Side-chain swaps in a nanobody designed against a NUDIX hydrolase

The target was a NUDIX hydrolase from Burkholderiaceae, possibly one domain of the protein: MRERATVLLVRRQSVLLVRERGGPWLLPGTTVEYDELTIVAAIRALHEDTGVAASAVAFLFEQVSAHHLHHVFRIAIPDDVHPRPSAGGRLHELLWVDASQLAQVSATPGTRAILHRAMGGVHESSRSSWNHDAAGPGAAAGIGRRWR

The starting binder was this nanobody, numbered sequentially rather than by an antibody scheme: QVQLQESGGGLVQPGGSLRLSCAASGFTISTAIMGWFRQAPGKEREFVAASSWGGGSTNYADSVKGRFTISTDNAKNTVYLQMNSLNSGDTAVYYCAAIRSIGGSGLTETYYVYWGQGTQVTVSS

This is the structural model for those sequences.
């Protein structure tokens, strides 16, 4: 099973989604390289997809999809930094989506599952929009433990 | 205050060598993942090398394996990047990074990423 570092970037109750032209929306992410720590892969994924350097990172949980094990991280960036499609990448579009709008977005099944879990299954009101402290099985595996 | 100060950049000929240093203050490098990233003009910042918990585990980008070595001097609280067999593709600003926890909530520990100011490496004949 291939491993992916998958990034949940949340700012002001919106989540960042990315896509190739004509494709479905998905969370930013990249394949975890051999011998790479998953947290390093998450930071790299943000750089490669959006050109933005991370400032804070939290591991949330692991999520299995059809062909991937997702290592899901919440990544924060400075308020004055604005993600953009990276030059030369395959991603053409970025979208900030409010939690109340997520049901209307054509997202990949894996992204939809991750967002549902991170939001606690509630997306209509701001009081339960995002569970920043949510942890699934394996969330106690801090940065010092191998995630492979 | 966490501070990272890179040094050792400069102009070097192809095939040459250079050693970058990153002096850390405000924390002990053995409690963090220390890394090097680089950014060439017009390109995204890319991972180069990382060393965790004072040298316990290291990894490298494929493009630098066998040519670059990350190391630490815990007594000096300093991380190094030895760069050998340099080529024009290594021209970039090199950034030191520290990934560390300063404590968190009870469920999920937050790691902060601190960046240095960068040091320029230019490989040209």
């Amino acid at each position: 099973m291939r491993e992916r570092a998958t990034v949940l970037l949340v700012r002001r109750q919106s989540v960042l989604l990315v896509r190739e032209r004509g494709g479905p929306w998905l969370l930013p992410g990249t394949t975890v390289e051999y011998d790479e720590l998953t947290i390093v892969a998450a930071i790299r994924a943000l750089h490669e997809d959006t050109g933005v350097a991370a400032s804070a990172v939290a591991f949330l949980f692991e999520q299995v999809s059809a062909h991937h094990l997702h290592h899901v991280f919440r990544i924060a960036i400075p308020d004055d930094v604005h993600p953009r499609p990276s030059a030369g990448g395959r991603l053409h579009e970025l979208l900030w989506v409010d939690a109340s709008q997520l049901a209307q977005v054509s997202a990949t099944p894996g992204t939809r599952a991750i967002l549902h879990r991170a939001m606690g299954g509630v997306h209509e009101s701001s009081r339960s929009s995002w569970n920043h402290d949510a942890a699934g099985p394996g969330a106690a595996a801090g940065i010092g433990r191998r995630w492979r | 205050q966490v501070q990272l100060q890179e040094s050792g950049g400069g102009l070097v000929q192809p095939g040459g060598s250079l050693r970058l240093s990153c002096a850390a203050s405000g924390f002990t490098i053995s409690t963090a993942i220390m890394g090097w990233f680089r950014q060439a003009p017009g390109k995204e910042r890319e991972f180069v090398a990382a060393s965790s918990w004072g040298g316990g585990s290291t990894n490298y980008a494929d493009s630098v394996k066998g040519r670059f070595t990350i190391s630490t001097d815990n007594a000096k609280n300093t991380v190094y990047l030895q760069m050998n067999s340099l080529n024009s593709g290594d021209t970039a600003v090199y950034y030191c990074a520290a990934i560390r926890s300063i404590g968190g909530s009870g469920l999920t520990e937050t790691y902060y990423v601190y960046w240095g100011q960068g040091t320029q490496v230019t490989v040209s004949s």

All structures and binding changes here were computed predictions, not measurements.

The first variant was I33Y+L107E, and its predicted binding worsened greatly. In the parent sequence, I33 of CDR1 lay against the target's loop residue L37, while L107 of CDR3 only grazed target A135. The variant could not be placed reliably. A bulky ring may have fitted poorly beside L37, or the new charge may have been unwelcome, but the swaps were not separated.

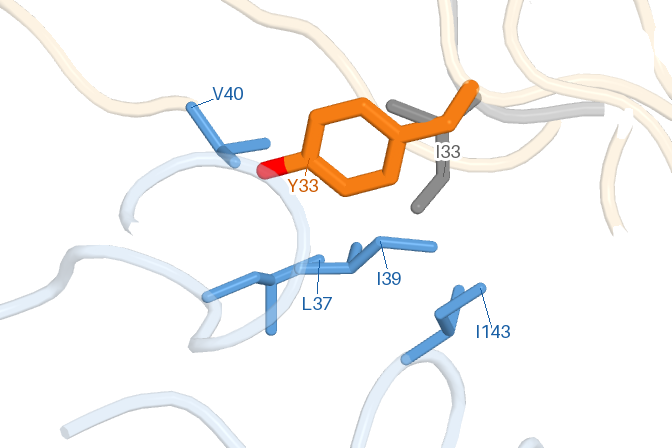
I33Y is shown near target L37, I39, V40 and I143, with the old side chain gray, the new one orange and target residues blue. Each close-up shows one of several predicted models, with close polar atoms joined by dashes; a bond that most other predictions lack is treated as absent in the text.

Introduced into the parent sequence, I33V+L107I+Y111N produced a loss in predicted binding. Y111, in CDR3, had rested on the target's helical residues I39 and I143 and formed a backbone hydrogen bond with strand residue V57. The variant bound differently in the model: N111 met target L95 and W96, I107 brushed R12, and V33 had no lasting partner. Smaller side chains at 33 and 111 may have held the original hydrophobic site less well.

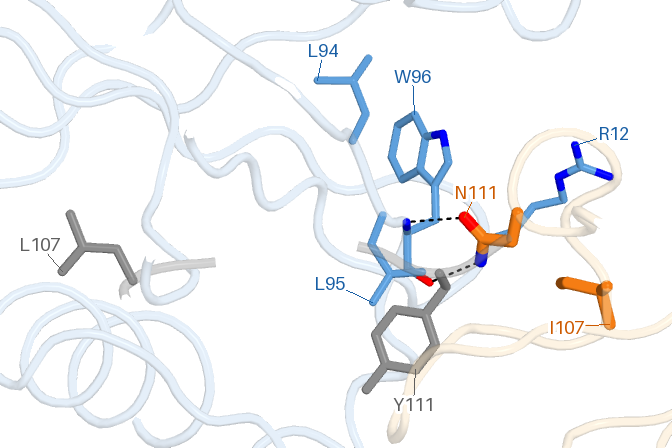
Y111N and L107I are shown near target R12, L94, L95 and W96, with the old binder laid onto the new pose.

Per the model, I99V+L107T severely impaired recognition of the target. I99 of CDR3 had pressed against the target's helical I43, whereas L107 was peripheral. No dependable pose emerged. Both swaps removed hydrophobic surface, and the shortening at 99 was a plausible, though unisolated, cause.

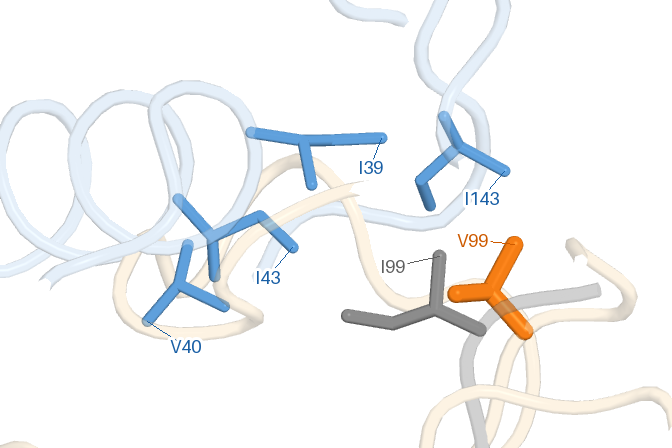
I99V is shown on the earlier pose, near target I39, V40, I43 and I143.

With Y111Q+V113I, the direction of predicted binding was sharply downward. V113 of CDR3 had touched target I43, A54 and S55 and made a backbone hydrogen bond with S55, just along the chain from the bond between binder Y111 and target V57. The variant's placement was uncertain. Losing the ring or crowding position 113 could have disturbed this strand-like pairing.

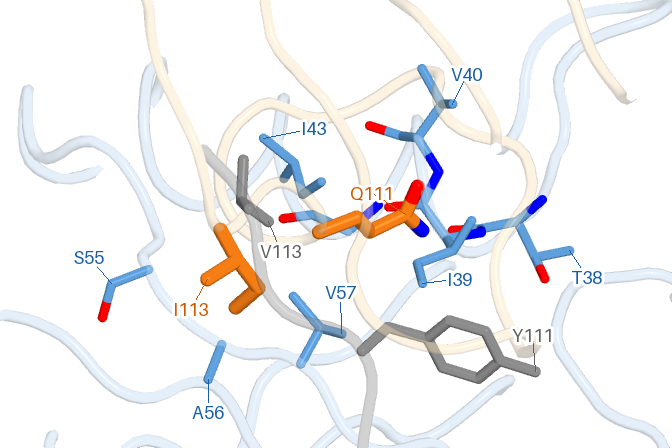
Y111Q and V113I are shown on the earlier pose, with target residues including I39, I43, S55 and V57.

When S105R+E109F+Y111F was introduced into CDR3, the predicted verdict was impairment. S105 had no regular partner, and E109 only skimmed the target strand from V57 to F59. Phenylalanine preserved the ring at 111, yet the model found no trustworthy pose. The missing hydroxyl could not be blamed separately from the two bulky additions.

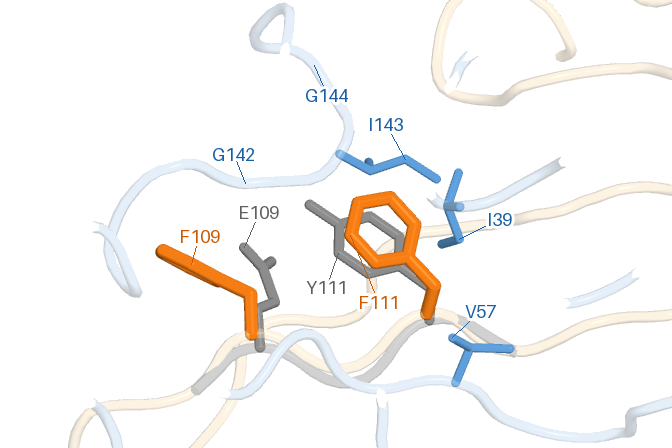
Y111F and E109F are shown on the earlier pose, with target residues including I39, V57 and I143.

Predicted binding with I102L held about level. Neither side chain at this CDR3 position made steady contact with the target, which probably explained the tolerance. The binder's framework residue W115 gained contact with target I43, without clear benefit, and the swap was not kept.

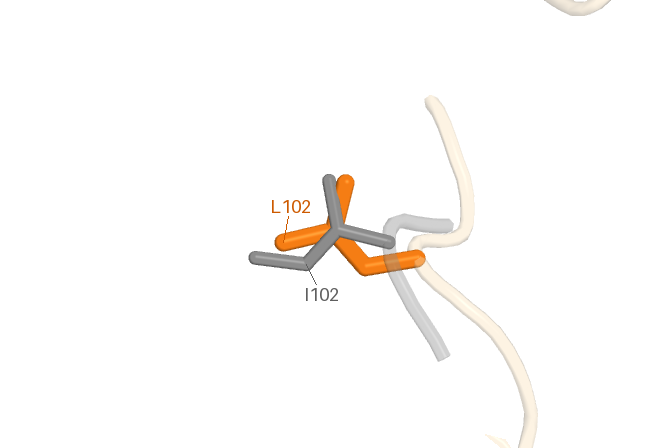
I102L is shown with the old binder laid onto the new pose and no target residue close enough to draw.

Y112E produced essentially no net change in predicted binding. The CDR3 tyrosine had leaned on target A56, whereas glutamate only brushed S55 and A56. The pose shifted, and binder W115 again reached target I43. Side chains alternate sides along a strand, so 112 probably faced away from the hydrophobic surface used by 111 and 113. The parent sequence stayed unchanged.

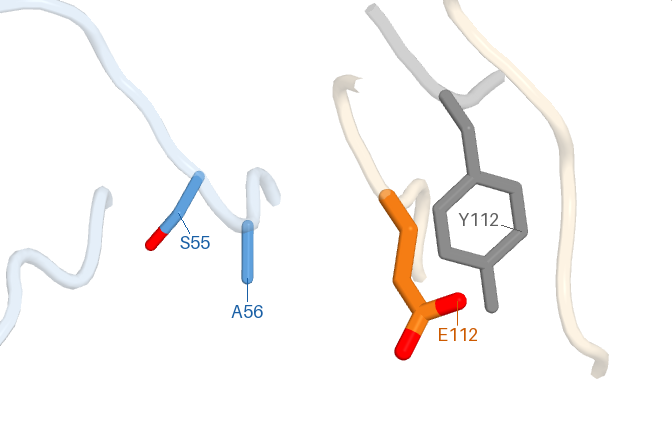
Y112E is shown beside target S55 and A56.

According to the model, W53Y+T108S+Y111S badly impaired recognition. W53 of CDR2 had no consistent contact, and T108 of CDR3 lay loosely near target A58, F59 and D133 to A135. The variant had no reliable pose. Serine at 111 would offer little surface to target I39 and I143, a likely cost, although the other swaps may have contributed.

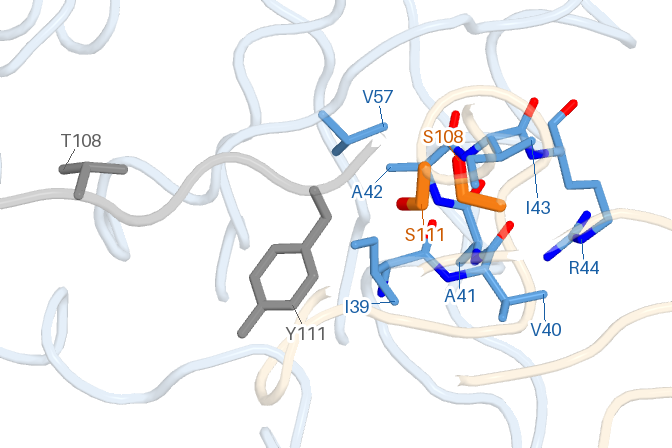
Y111S and T108S are shown on the earlier pose, with target residues including I39, I43 and V57.

For G55L+T110Y, predicted binding moved strongly upward. G55 of CDR2 had lacked a partner, but leucine reached the target's nonpolar L37, A140 and I143. In CDR3, T110 had only skirted the target strand, whereas tyrosine settled on A58. As the pose shifted, binder S57 touched target L37 and hydrogen-bonded to the D35 backbone, and binder E109 formed a backbone hydrogen bond with target F59. Added hydrophobic contact and longer strand pairing could both have helped. This variant became the parent sequence.

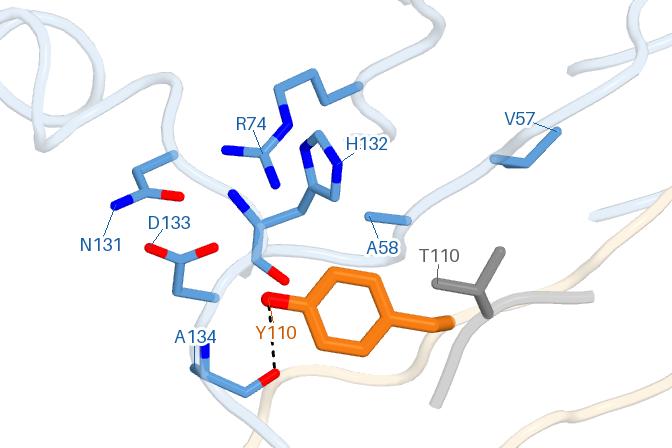
T110Y is shown with target residues including V57, A58 and R74.

The computed verdict on G56Y+S105V+Y111R was severe impairment. Binder G56 and S105 had no steady contacts, while Y111 now lay against target I39, V57 and I143. No convincing pose was found. Arginine would bring charge into that nonpolar patch, and replacing glycine might also have strained the CDR2 turn.

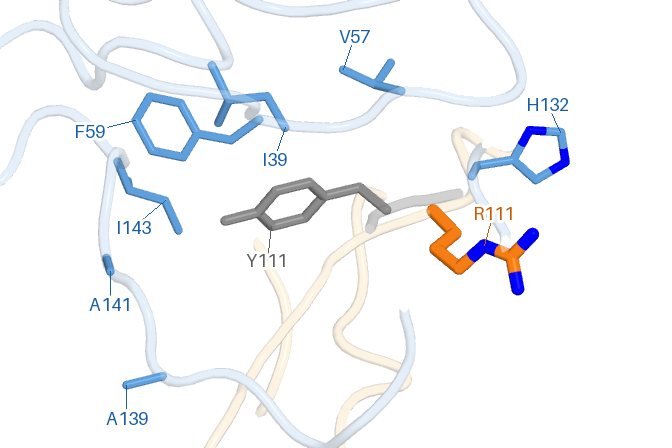
Y111R is shown on the earlier pose, with target residues including I39, V57, F59 and I143.

Binding with L55F+S105T was predicted to worsen greatly. F55 kept none of leucine's contacts with target L37, A140 and I143, and position 105 remained unengaged. The pose moved, binder S57 lost its hold on target D35 and L37, and the backbone bond from binder E109 to target F59 disappeared. The ring may have been too bulky, although S105T was not tested alone.

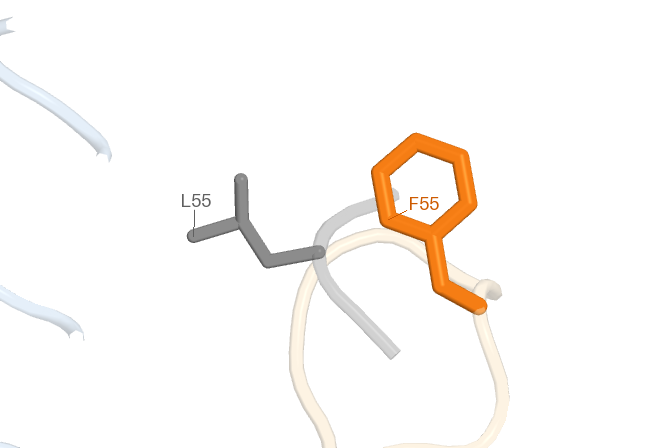
L55F is shown with the old binder laid onto the new pose and no target residue close enough to draw.

Made in the same parent sequence, L55D+G104Q+Y112D produced a gain in predicted binding. D55 also gave up leucine's contacts, Q104 in CDR3 stayed unengaged, and D112 only grazed target S55 and A56. In the shifted pose, binder S57 left target D35 and L37, and binder V113 left A54. However, binder E109 kept its backbone bond and now lay against target F59, while the backbone of framework R45 hydrogen-bonded to target H47. The swapped residues' own contacts did not explain the gain, but leucine at 55 was evidently dispensable here. All three swaps were carried forward.

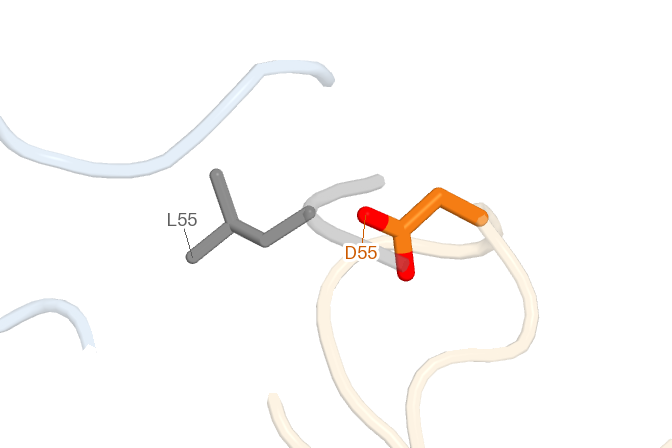
L55D is shown with the old binder laid onto the new pose and no target residue close enough to draw.

In the model, Y111T alone greatly impaired recognition. Threonine still touched target I39, kept the backbone bond with V57 and even added a hydrogen bond to that residue's backbone. Binder E109, however, stopped resting on target F59. This isolated swap suggested that tyrosine's broad side chain filled the site and supported neighboring contacts in a way an extra hydrogen bond could not replace.

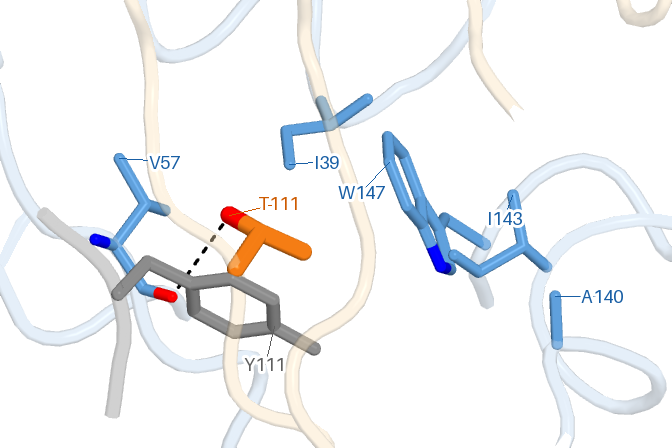
Y111T is shown with target residues including I39, V57 and I143.

With Y110Q, the predicted direction was downward. Tyrosine had covered target A58, whereas glutamine only brushed V57, A58 and R74. The pose shifted, bringing binder L107, T108 and Y111 against target A135, L60 and V57, respectively, but binder E109 again lost its packing on F59. A flat ring apparently suited this strand surface better than a flexible amide.

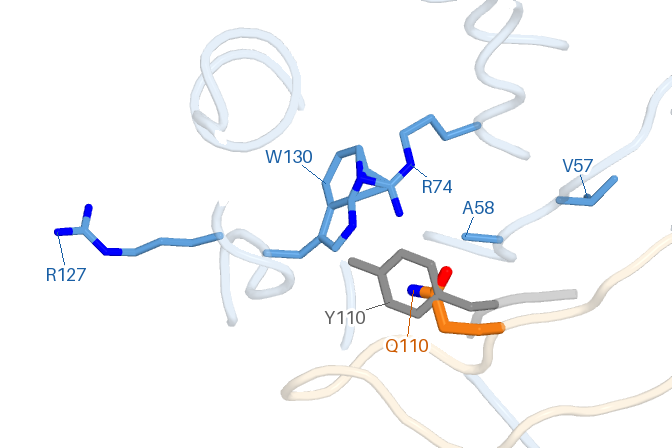
Y110Q is shown with target residues including V57, A58 and R74.

When N59T+E109N was introduced, the model's verdict was impairment. In CDR2, threonine touched target D35 and E36 as asparagine had. N109 kept the backbone bond with target F59 but no longer lay against that residue. Binder Y111 gained contact with target V57, while binder R45 lost its bond to H47. Glutamate's longer side chain may have mattered, though N59T could have shared the blame.

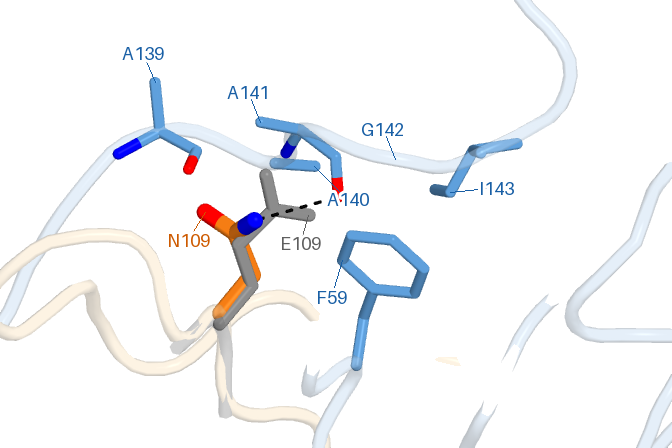
E109N is shown with target residues including F59, A140 and I143.

Predicted binding with T31W+Q104M+V113S fell steeply. Neither T31 in CDR1 nor Q104 had engaged the target consistently, whereas V113 had touched target I43 and S55 and paired with the S55 backbone. The variant could not be positioned with confidence. A small polar serine against I43 was a reasonable suspect, but was not tested separately.

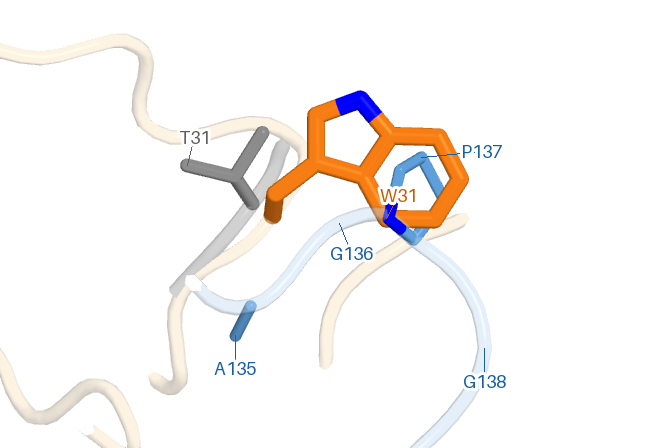
T31W is shown on the earlier pose, near target A135, G136, P137 and G138.

Introduced into the parent sequence, T58W produced a gain in predicted binding. Neither threonine nor tryptophan at this CDR2 position held a steady contact. Instead, the pose shifted so that binder A50 met target V40 and binder W53 met target D35 and L37. The benefit appeared indirect, perhaps through repositioning of CDR2. This variant became the parent sequence.

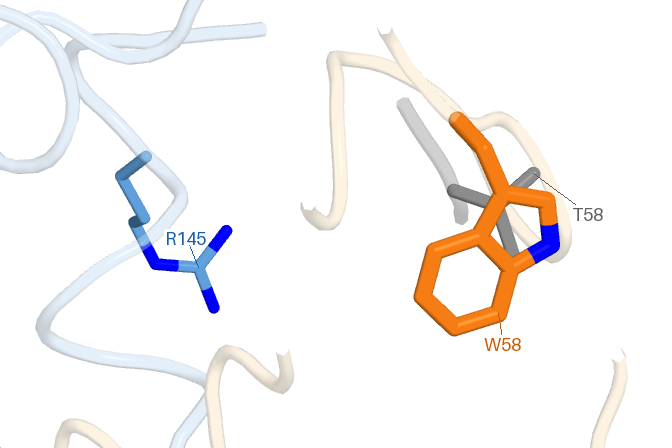
T58W is shown near target R145.

Per the model, I99S+S101A+Y111F severely impaired recognition. In CDR3, I99 had lain against target I39 and I43, Y111 had lain against I39 and I143, and S101 had only grazed A135. No reliable pose remained. Serine at 99 would remove hydrophobic cover from the target helix, though the effect of Y111F again could not be separated.

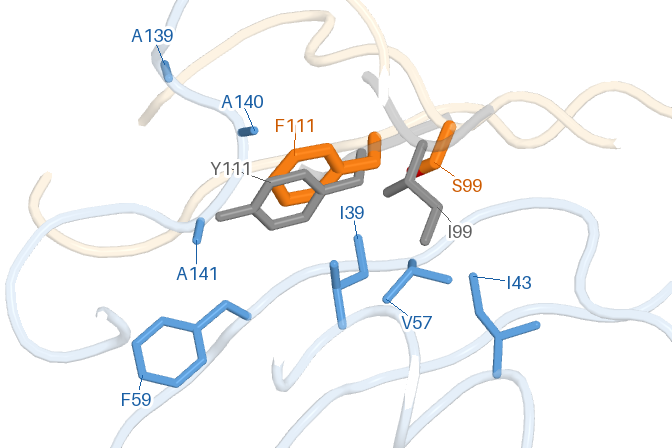
Y111F and I99S are shown with target residues including I39, I43, V57 and F59.

The best design overall carried G55D+T58W+G104Q+T110Y+Y112D. It had a confidently modelled interface and far better predicted binding than the start.

Its sequence was: QVQLQESGGGLVQPGGSLRLSCAASGFTISTAIMGWFRQAPGKEREFVAASSWGDGSWNYADSVKGRFTISTDNAKNTVYLQMNSLNSGDTAVYYCAAIRSIGQSGLTEYYDVYWGQGTQVTVSS

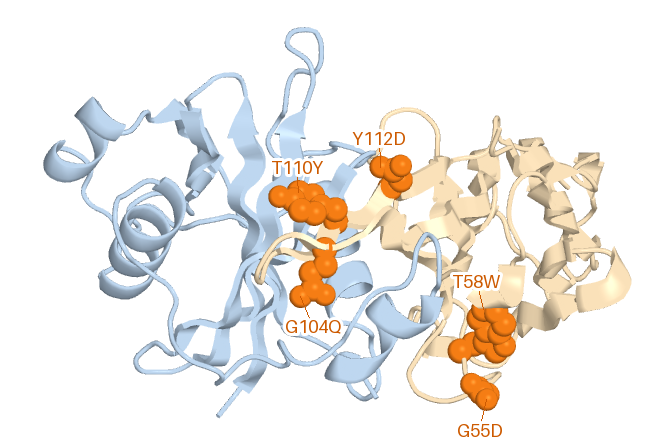
The final complex is shown with the target pale blue, the binder pale orange and the side chains that differ from the start as orange spheres.

The predictions favored a binder that paired its CDR3 backbone with the target's strand edge, through binder E109, Y111 and V113 against target F59, V57 and S55. They favored tyrosine at 111 against target I39 and I143, and tyrosine at 110 over A58, each supported by a single swap. Less directly, they favored the long glutamate at 109 and branched hydrophobic residues at 33, 99 and 113, facing target L37, I39 and I43.

Around this core, the binder's framework residues F37, R45, F47 and W115 covered the target helix from V40 to H47, although they were never varied. Binder W53 and N59 held the target loop from Y34 to L37, and tryptophan at 58 was favored without steady contact of its own. Position 102 tolerated leucine, and 55 and 112 accepted acidic residues.

The predictions argued against replacing either tyrosine at 110 or 111 with a smaller polar residue. With less certainty, because other swaps came along, they also argued against charge at 111, shrinking 99, resizing 33 or 113, and phenylalanine at 55.